A glutamate projecting from a helix was the landmark of this site on a RidA family protein from Rhodobacterales. Both chains of the starting antibody Fv touched it, and the surrounding surface combined lysines and an arginine with a pair of phenylalanines.

Target sequence: MVNSIYSKNLPTHENPIPHAAKVNNLIMSSAISGKDKNTGLYSPEKESQIKIAFKYFRELLASCNCSPQDVIKIDMFFQDKNDRTLVNKFWEETYPNINLRPARHSHQSALPKGCIFQITFTALKKD

Starting Fv: VH: QVQLQESGPGLVKPSETLSLTCAVSGYSITSDLDWGWIRQPPGKGLEWIGSIDAIGNTEYNPSLKSRVTISVDTSKNQFSLKLSSVTAADTAVYYCAGETLAGVGFTNWGQGTLVTVSS VL: QSVLTQPPSVSAAPGQKVTISCSGSSSNGGGWYVSWYQQLPGTAPKKLIYDDSNRASGIPDRFSGSKSGTSATLGITGLQTGDEADYYCGTSDSSDGVVFGGGTKLEIK

This is the structural model for those sequences.
């Protein structure tokens, strides 16, 4: 049976969806964006938006009792796909060992106004 | 190379406000780091005071929150600490530091400055 | 509310292995990430480990980190006299912010 996960550490979604869903050890997230939790706005600075999205990615994993090491796939969504290299410093800090990186796929997508970047992840928690 | 340097008075009288500035060089303070203040009383452990992110959001140690203000001066590439109503218990070495992602810890540290609270 | 507990000191001979423990709990009930710092006498702390087991840039692989439940461990192998320092664990909590352990003094004898 699906268990919905709502994290008070992340901005709430406007639509009635959880931050993540879990069945047994499999976890899949909804969209994670760099929205400022306090203002509801996106930074005009692209790297700041991406940094905040990575912050929420890490916080949501913690709320799921997971770590970045449990992630097997990350999908990244860009308003402008040319921005995909801007994530590499945060990516490499999160996954410094080249042999332990999850799969990563970049997509160009129409995102909400002001939003330049979103993450979704799939994780499998080992026992 | 990111370099951080604390500055401010080394002696502060009880009940007054401790005021420190961290000058950042080799990196823009509005870039992608979070900036923090950590203190260490002589012979004791580390205590986080608070942090400020690139867009000005602050987070403070709950035990100090009523007395702490951290702010950024983007024109000078500096951030600052004010700690009001100090006592002898606030005597410590004060460090400024940078953190690349929240929760990964502080990578770039200043050399530290001793602030003594005494009459 | 979060408290990180470390032993006040550990000692070992050069070339040996030592472990330093850090135990605590999250005040919000969720998972949490642990960092480790080395502070040589008279210097600022230096990050060794983050996200429980990732070595910071430039840190040799004789330093390692692990975590199980509410307990984290820093391991140091091939001890050198230059490893004599204070070691701190740290973590972030959405309620308490950044929290450090009380520190462990490593003596090399």
């Amino acid at each position: 049976m699906v268990n919905s996960i709502y994290s008070k550490n992340l901005p709430t979604h406007e639509n009635p969806i959880p931050h993540a869903a879990k069945v047994n050890n499999l976890i899949m997230s909804s969209a994670i964006s760099g929205k400022d939790k306090n203002t509801g706005l996106y930074s005009p600075e692209k790297e700041s938006q991406i940094k905040i999205a990575f912050k929420y990615f890490r916080e949501l994993l913690a709320s799921c009792n997971c770590s970045p090491q449990d992630v097997i796939k990350i999908d990244m969504f860009f308003q402008d796909k040319n921005d995909r290299t801007l994530v590499n410093k945060f990516w490499e800090e999160t996954y410094p060992n080249i042999n332990l990186r999850p799969a990563r796929h970049s997509h160009q997508s129409a995102l909400p106004k002001g939003c330049i970047f979103q993450i979704t992840f799939t994780a499998l928690k080992k026992d | 190379q990111v370099q951080l340097q604390e500055s401010g008075p080394g002696l502060v009288k009880p009940s007054e406000t401790l005021s420190l500035t961290c000058a950042v060089s080799g990196y823009s303070i509005t870039s992608d780091l979070d900036w923090g203040w950590i203190r260490q009383p002589p012979g004791k452990g580390l205590e986080w005071i608070g942090s400020i992110d690139a867009i000005g959001n602050t987070e403070y140690n709950p035990s100090l929150k009523s007395r702490v203000t951290i702010s950024v001066d983007t024109s000078k590439n500096q951030f600052s600490l004010k700690l009001s109503s100090v006592t002898a218990a606030d005597t410590a070495v004060y460090y400024c530091a940078g953190e690349t992602l929240a929760g990964v810890g502080f990578t770039n540290w200043g050399q530290g400055t001793l602030v003594t609270v005494s009459s | 509310q979060s408290v990180l507990t470390q032993p006040p000191s550990v000692s070992a001979a050069p070339g040996q292995k030592v472990t330093i423990s850090c135990s605590g709990s999250s005040s919000n009930g969720g998972g949490w990430y642990v960092s480790w710092y080395q502070q040589l006498p008279g210097t600022a702390p230096k990050k060794l480990i983050y996200d429980d087991s990732n070595r910071a840039s430039g840190i040799p692989d004789r330093f390692s980190g692990s975590k199980s439940g509410t307990s984290a461990t820093l391991g140091i192998t091939g001890l050198q006299t230059g490893d004599e320092a204070d070691y701190y664990c740290g973590t972030s909590d959405s309620s308490d912010g950044v929290v450090f352990g009380g520190g462990t003094k490593l003596e090399i004898k």

Every structure and binding effect described here was computed rather than measured. Antibody residues carry the prefix HC (heavy chain) or LC (light chain), and unprefixed residues belong to the target. Numbering is sequential along each chain. Each design was built from, and compared with, the best so far, called the incumbent.

## Design 1

Engineered into the starting Fv, HC Leu101Ile and HC Gly103Asp were predicted to loosen binding greatly. In CDR-H3, the leucine had rested against Phe54, Arg58 and Phe90, while the glycine grazed Arg58. The variant could not be placed reliably on the target, so its contacts offered no explanation, and neither substitution could be blamed alone.

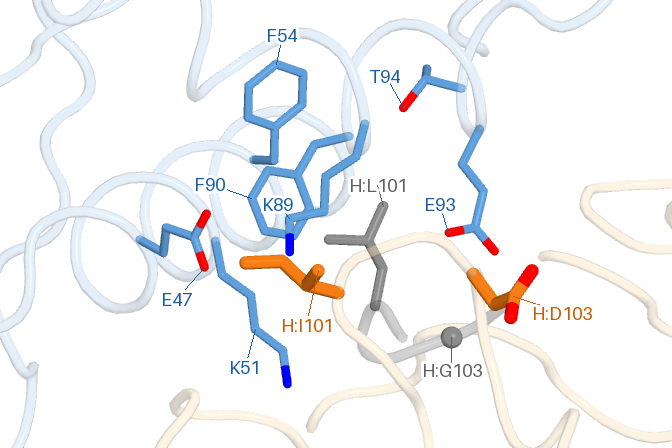
HC Leu101Ile and HC Gly103Asp laid onto the earlier pose, with old side chains gray, new ones orange, and target residues, including Phe54, Phe90 and Glu93, blue. The close-ups each come from a single predicted structure, whose polar contacts are dashed; some don't hold up in repeat predictions, and the text doesn't count them.

## Design 2

After HC Ser31Asn, predicted binding remained comparable. The CDR-H1 serine had only brushed Glu47 and Ser48, and the asparagine found no lasting partner. Backbone hydrogen bonds appeared elsewhere, from HC Thr100 to Lys51 and from HC Ala102 to Arg58, but the incumbent stood.

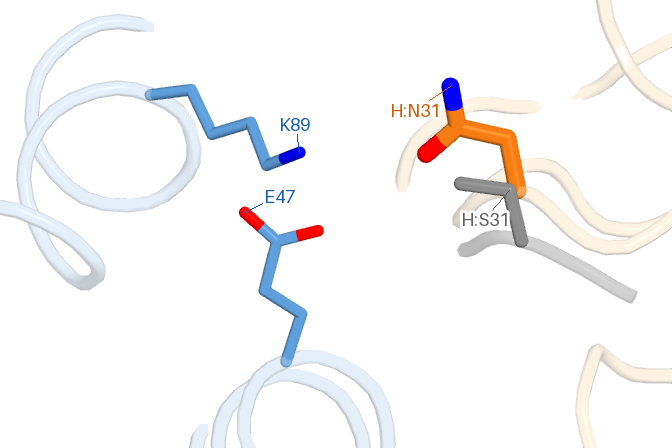
HC Ser31Asn with target Glu47 and Lys89.

## Design 3

HC Asn57Ser was flagged by the prediction as probably neutral for affinity. The CDR-H2 asparagine had formed a hydrogen bond to Asp36, which the shorter serine gave up. That bond was apparently worth little, as often happens when water can replace a polar partner. The substitution was not kept.

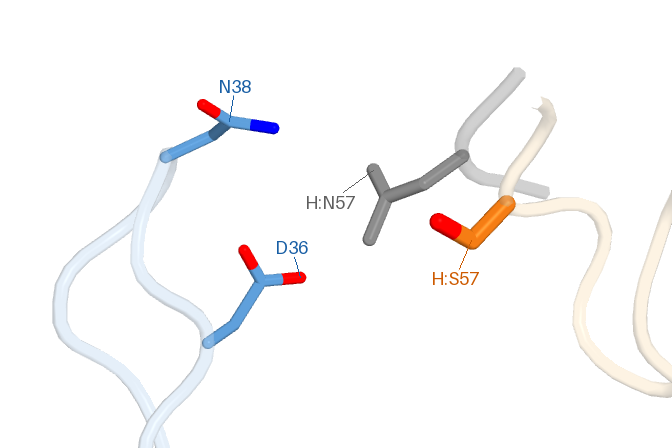
HC Asn57Ser with target Asp36 and Asn38.

## Design 4

According to the prediction, the HC Ser31Tyr variant bound much like the incumbent. Where serine had made only glancing contact, tyrosine lay against Glu47 and hydrogen-bonded to it. Neighbouring HC Asp32, however, lost its packing against Lys89. Gain and loss may have cancelled, and the serine stayed.

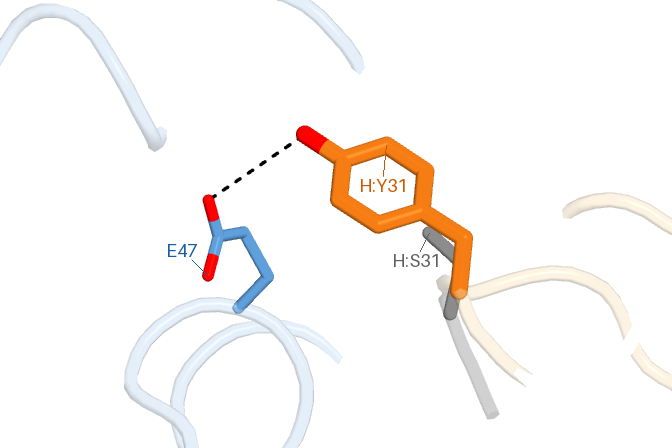
HC Ser31Tyr with target Glu47.

## Design 5

With HC Asp32Ile and LC Gly31Thr in place, binding was expected to improve, and this design became the incumbent. The aspartate had formed a salt bridge with Lys89 but sat close to the like charge of Glu47. Isoleucine kept the backbone hydrogen bond to Lys51 and packed against Glu47, Lys89 and Phe90, plausibly replacing conflicting charges with nonpolar contact.

In CDR-L1, threonine preserved the glycine's backbone bond with Ala62, added packing against Ala62 and Asn65, and hydrogen-bonded to the Cys66 backbone. Elsewhere, HC Ile55 met Asp36, LC Tyr33 bonded to the Cys66 backbone, and LC Ser53 bonded to Gln69. The credit could not be divided between the substitutions.

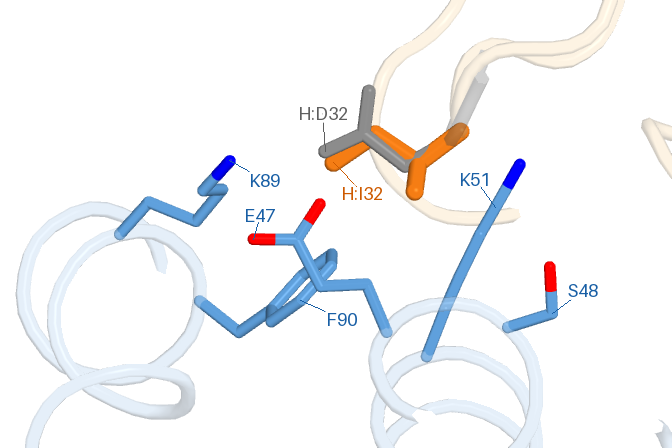
HC Asp32Ile among target Glu47, Lys51, Lys89 and Phe90.

## Design 6

Introduced into the incumbent, HC Asp34Ser and HC Ala54Gly sharply weakened modelled binding and were discarded. The CDR-H1 aspartate had paired with Lys51, and the CDR-H2 alanine had skimmed Ser48; neither replacement held a contact. The hydrogen bonds from LC Thr31 to Ala62 and from LC Ser53 to Gln69 also vanished. The lost salt bridge was the likeliest cause, although it was not tested alone.

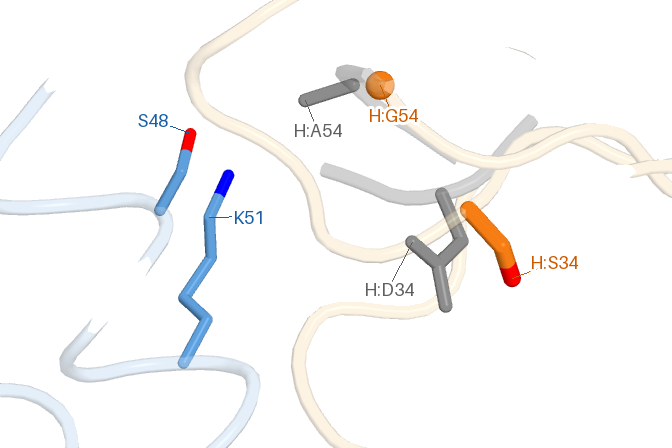
HC Asp34Ser and HC Ala54Gly with target Ser48 and Lys51.

## Design 7

After HC Ile55Ser and HC Thr100Ser, computed binding improved, and both were carried forward. HC Ser55 abandoned the isoleucine's packing against Asp36, while HC Ser100 retained the threonine's hydrogen bond to Glu93, the landmark glutamate. LC Ser53 lost Gln69, and LC Ser94 no longer packed against Asn9. These contacts did not explain the gain, though removing a hydrophobic group from beside a carboxylate may have helped.

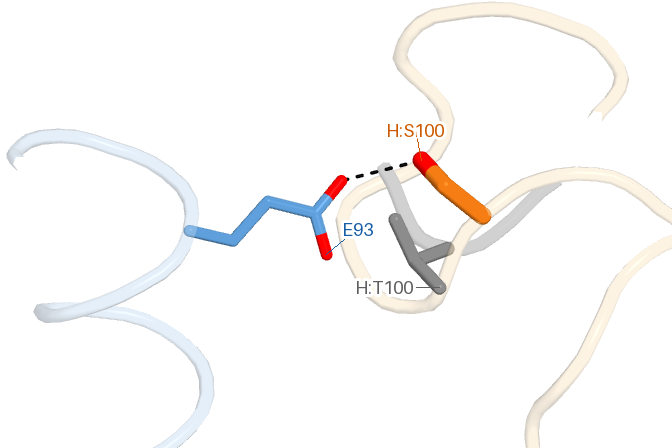
HC Thr100Ser with target Glu93.

## Design 8

The reversions HC Ile32Asp and LC Thr31Gly were flagged for a large predicted loss of affinity and were rejected. Aspartate kept the backbone bond to Lys51 but lacked the isoleucine's packing against Glu47 and Phe90. Glycine made backbone hydrogen bonds with Ala62 and Asn65 in place of the threonine's packing. As in Design 5, the pair seemed to owe its value to side-chain contact.

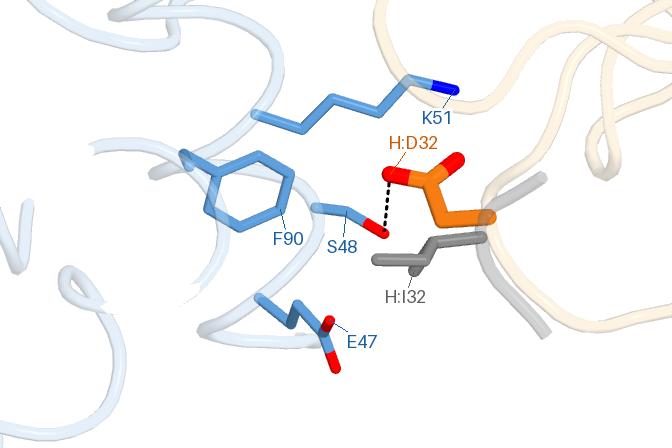
HC Ile32Asp among target Glu47, Lys51 and Phe90.

## Design 9

By the prediction, the HC Asn57Ile variant bound worse than the incumbent, which was retained. The asparagine by now only grazed Asp36 and Asn38, and isoleucine made no persistent contact. Since serine had been tolerated earlier, a branched hydrophobic group may have suited this polar neighbourhood poorly, but the contacts did not settle the matter.

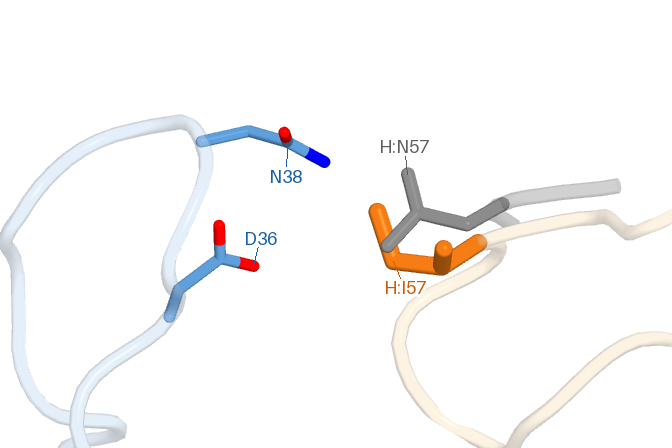
HC Asn57Ile with target Asp36 and Asn38.

## Design 10

Had HC Ile32Glu been adopted, binding would have been severely compromised, according to the model. Glutamate kept the backbone bond to Lys51 and the contact with Phe90, packed against Lys51 and Lys89, and formed a salt bridge with Lys89. Yet it put a negative charge beside Glu47, where isoleucine had simply packed. Repulsion and the cost of desolvating a carboxylate probably outweighed the ion pair, a reading that also fitted aspartate here.

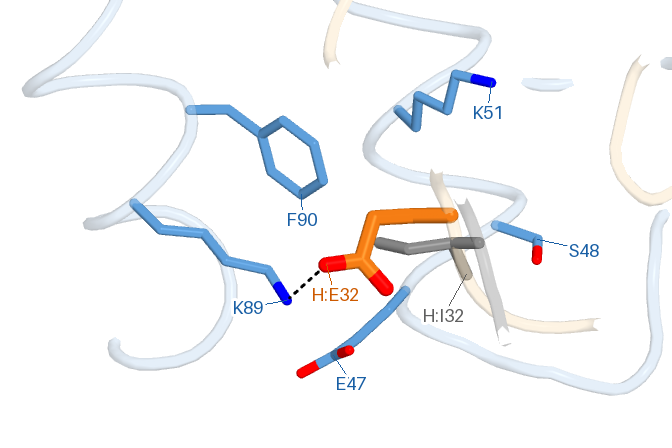
HC Ile32Glu among target Glu47, Lys51, Lys89 and Phe90.

## Design 11

Built into the incumbent, HC Ile32Gly was predicted to loosen binding greatly and was dropped. Glycine merely brushed Ser48 and Lys51, losing the packing against Glu47 and Phe90 and the backbone bond to Lys51. Elsewhere, HC Asp53 approached the like charge of Asp36, and LC Ser53 regained Gln69. Absence of charge at HC position 32 was evidently insufficient; nonpolar bulk seemed to matter too.

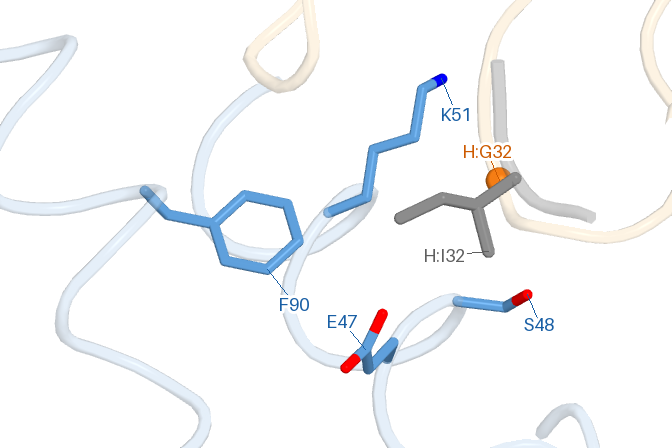
HC Ile32Gly among target Glu47, Ser48, Lys51 and Phe90.

## Design 12

Following LC Gly30Ser and LC Thr31Asp, modelled binding deteriorated steeply, and the incumbent stood. Serine, like the glycine before it, touched the target only lightly. Aspartate kept the threonine's packing against Ala62 and Asn65 and added backbone hydrogen bonds to both. The contacts therefore did not account for the loss. Partial burial of a charge, or removal of a flexible glycine from the loop, may have been responsible.

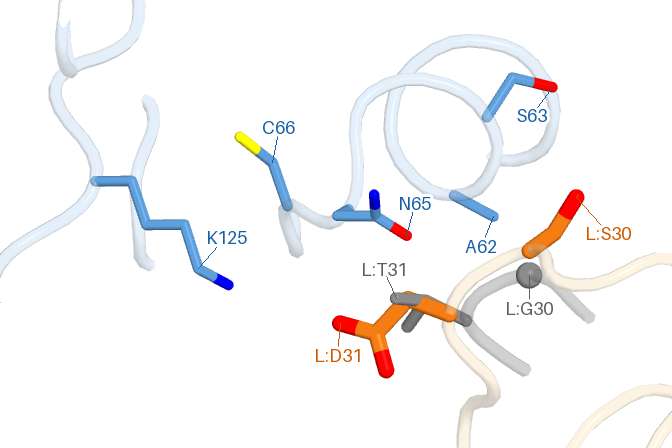
LC Gly30Ser and LC Thr31Asp with target Ala62, Ser63 and Asn65.

## Design 13

HC Gly103Ala was flagged for a predicted gain in affinity and gave the new incumbent. Glycine had held no stable contact, whereas alanine packed against Glu93 and made a backbone hydrogen bond to it. HC Asp34 gained a salt bridge with Lys55, and HC Ala102 settled against Phe54. In exchange, HC Ser100 released Glu93, LC Thr31 left Asn65, and LC Tyr33 left Ser67. The added methyl group may have steadied CDR-H3 in a shape that presented its backbone to the glutamate.

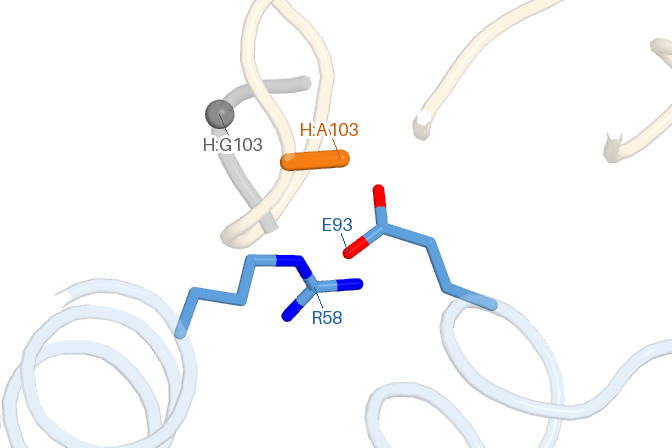
HC Gly103Ala with target Arg58 and Glu93.

## Design 14

In the prediction, the variant carrying HC Asp34Glu and LC Tyr50His bound worse than the incumbent and was set aside. The longer acid kept the salt bridge with Lys55 but lost Lys51. Histidine still lay against Glu93 but lacked the framework tyrosine's hydrogen bond to that residue's backbone. Either loss could have mattered, since similar side chains can differ in reach.

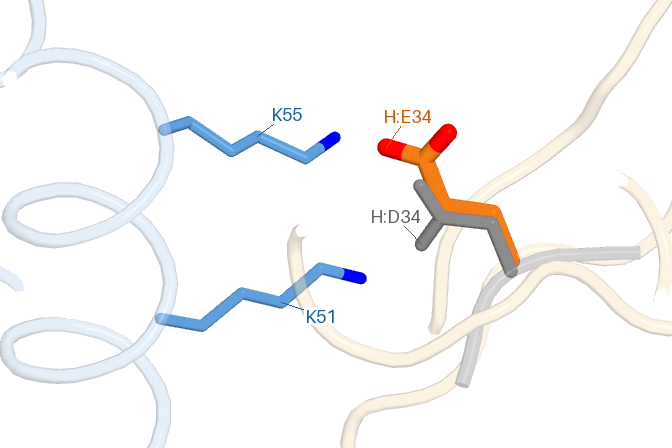
HC Asp34Glu with target Lys51 and Lys55.

## Design 15

With HC Ala103Trp and LC Asp51Ser, binding was expected to be badly compromised, and neither was kept. Tryptophan exchanged the alanine's hold on Glu93 for packing against Arg58 and a hydrogen bond to Thr94. In CDR-L2, serine forfeited the aspartate's salt bridge with Arg58, instead bonding to the Glu93 backbone and touching Pro96.

The pose shifted: CDR-H2 gained polar contacts with Lys55, Asp36 and Asn38, while HC Leu101 lost Lys89 and Glu93, and HC Ala102 lost Phe54. The bulky indole, the missing ion pair, or both may have displaced the Fv.

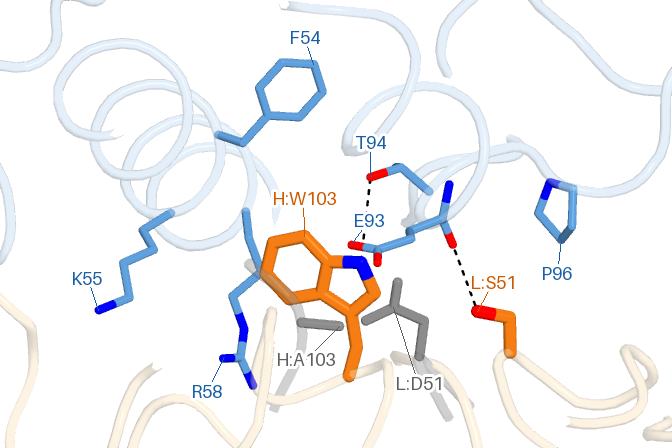
HC Ala103Trp and LC Asp51Ser among target Arg58, Glu93, Thr94 and Pro96.

## The resulting interface

Design 13 was the best overall, with predicted binding far better than that of the starting Fv and a confidently modelled interface. It carried HC Asp32Ile, HC Ile55Ser, HC Thr100Ser, HC Gly103Ala and LC Gly31Thr.

Final Fv: VH: QVQLQESGPGLVKPSETLSLTCAVSGYSITSILDWGWIRQPPGKGLEWIGSIDASGNTEYNPSLKSRVTISVDTSKNQFSLKLSSVTAADTAVYYCAGESLAAVGFTNWGQGTLVTVSS VL: QSVLTQPPSVSAAPGQKVTISCSGSSSNGGTWYVSWYQQLPGTAPKKLIYDDSNRASGIPDRFSGSKSGTSATLGITGLQTGDEADYYCGTSDSSDGVVFGGGTKLEIK

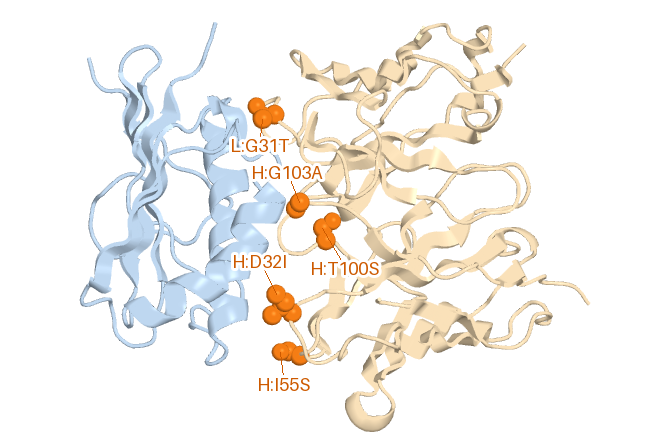
The final complex, with the target pale blue, the binder pale orange, and side chains that differ from the start as orange spheres.

The predictions favored a nonpolar side chain such as isoleucine at HC 32, against Glu47, Lys89 and Phe90, and aspartate at HC 34, bridging Lys51 and Lys55. They favored a CDR-H3 that offered its backbone to Glu93, with HC Leu101 against Lys89 and Phe90, HC Ala102 against Phe54, and a small alanine at HC 103. In the preferred light chain, LC Thr31 met Ala62, LC Tyr33 covered Arg58, Ala62 and Pro68, LC Tyr50 held Glu93, and LC Asp51 paired with Arg58.

HC 31 tolerated both replacements tried. The predictions disfavored an acid or glycine at HC 32 and isoleucine at HC 57. On the weaker evidence of paired substitutions, they also argued against aspartate or tryptophan at HC 103, an acid at LC 31, and disturbing the salt bridges to Lys51 and Arg58.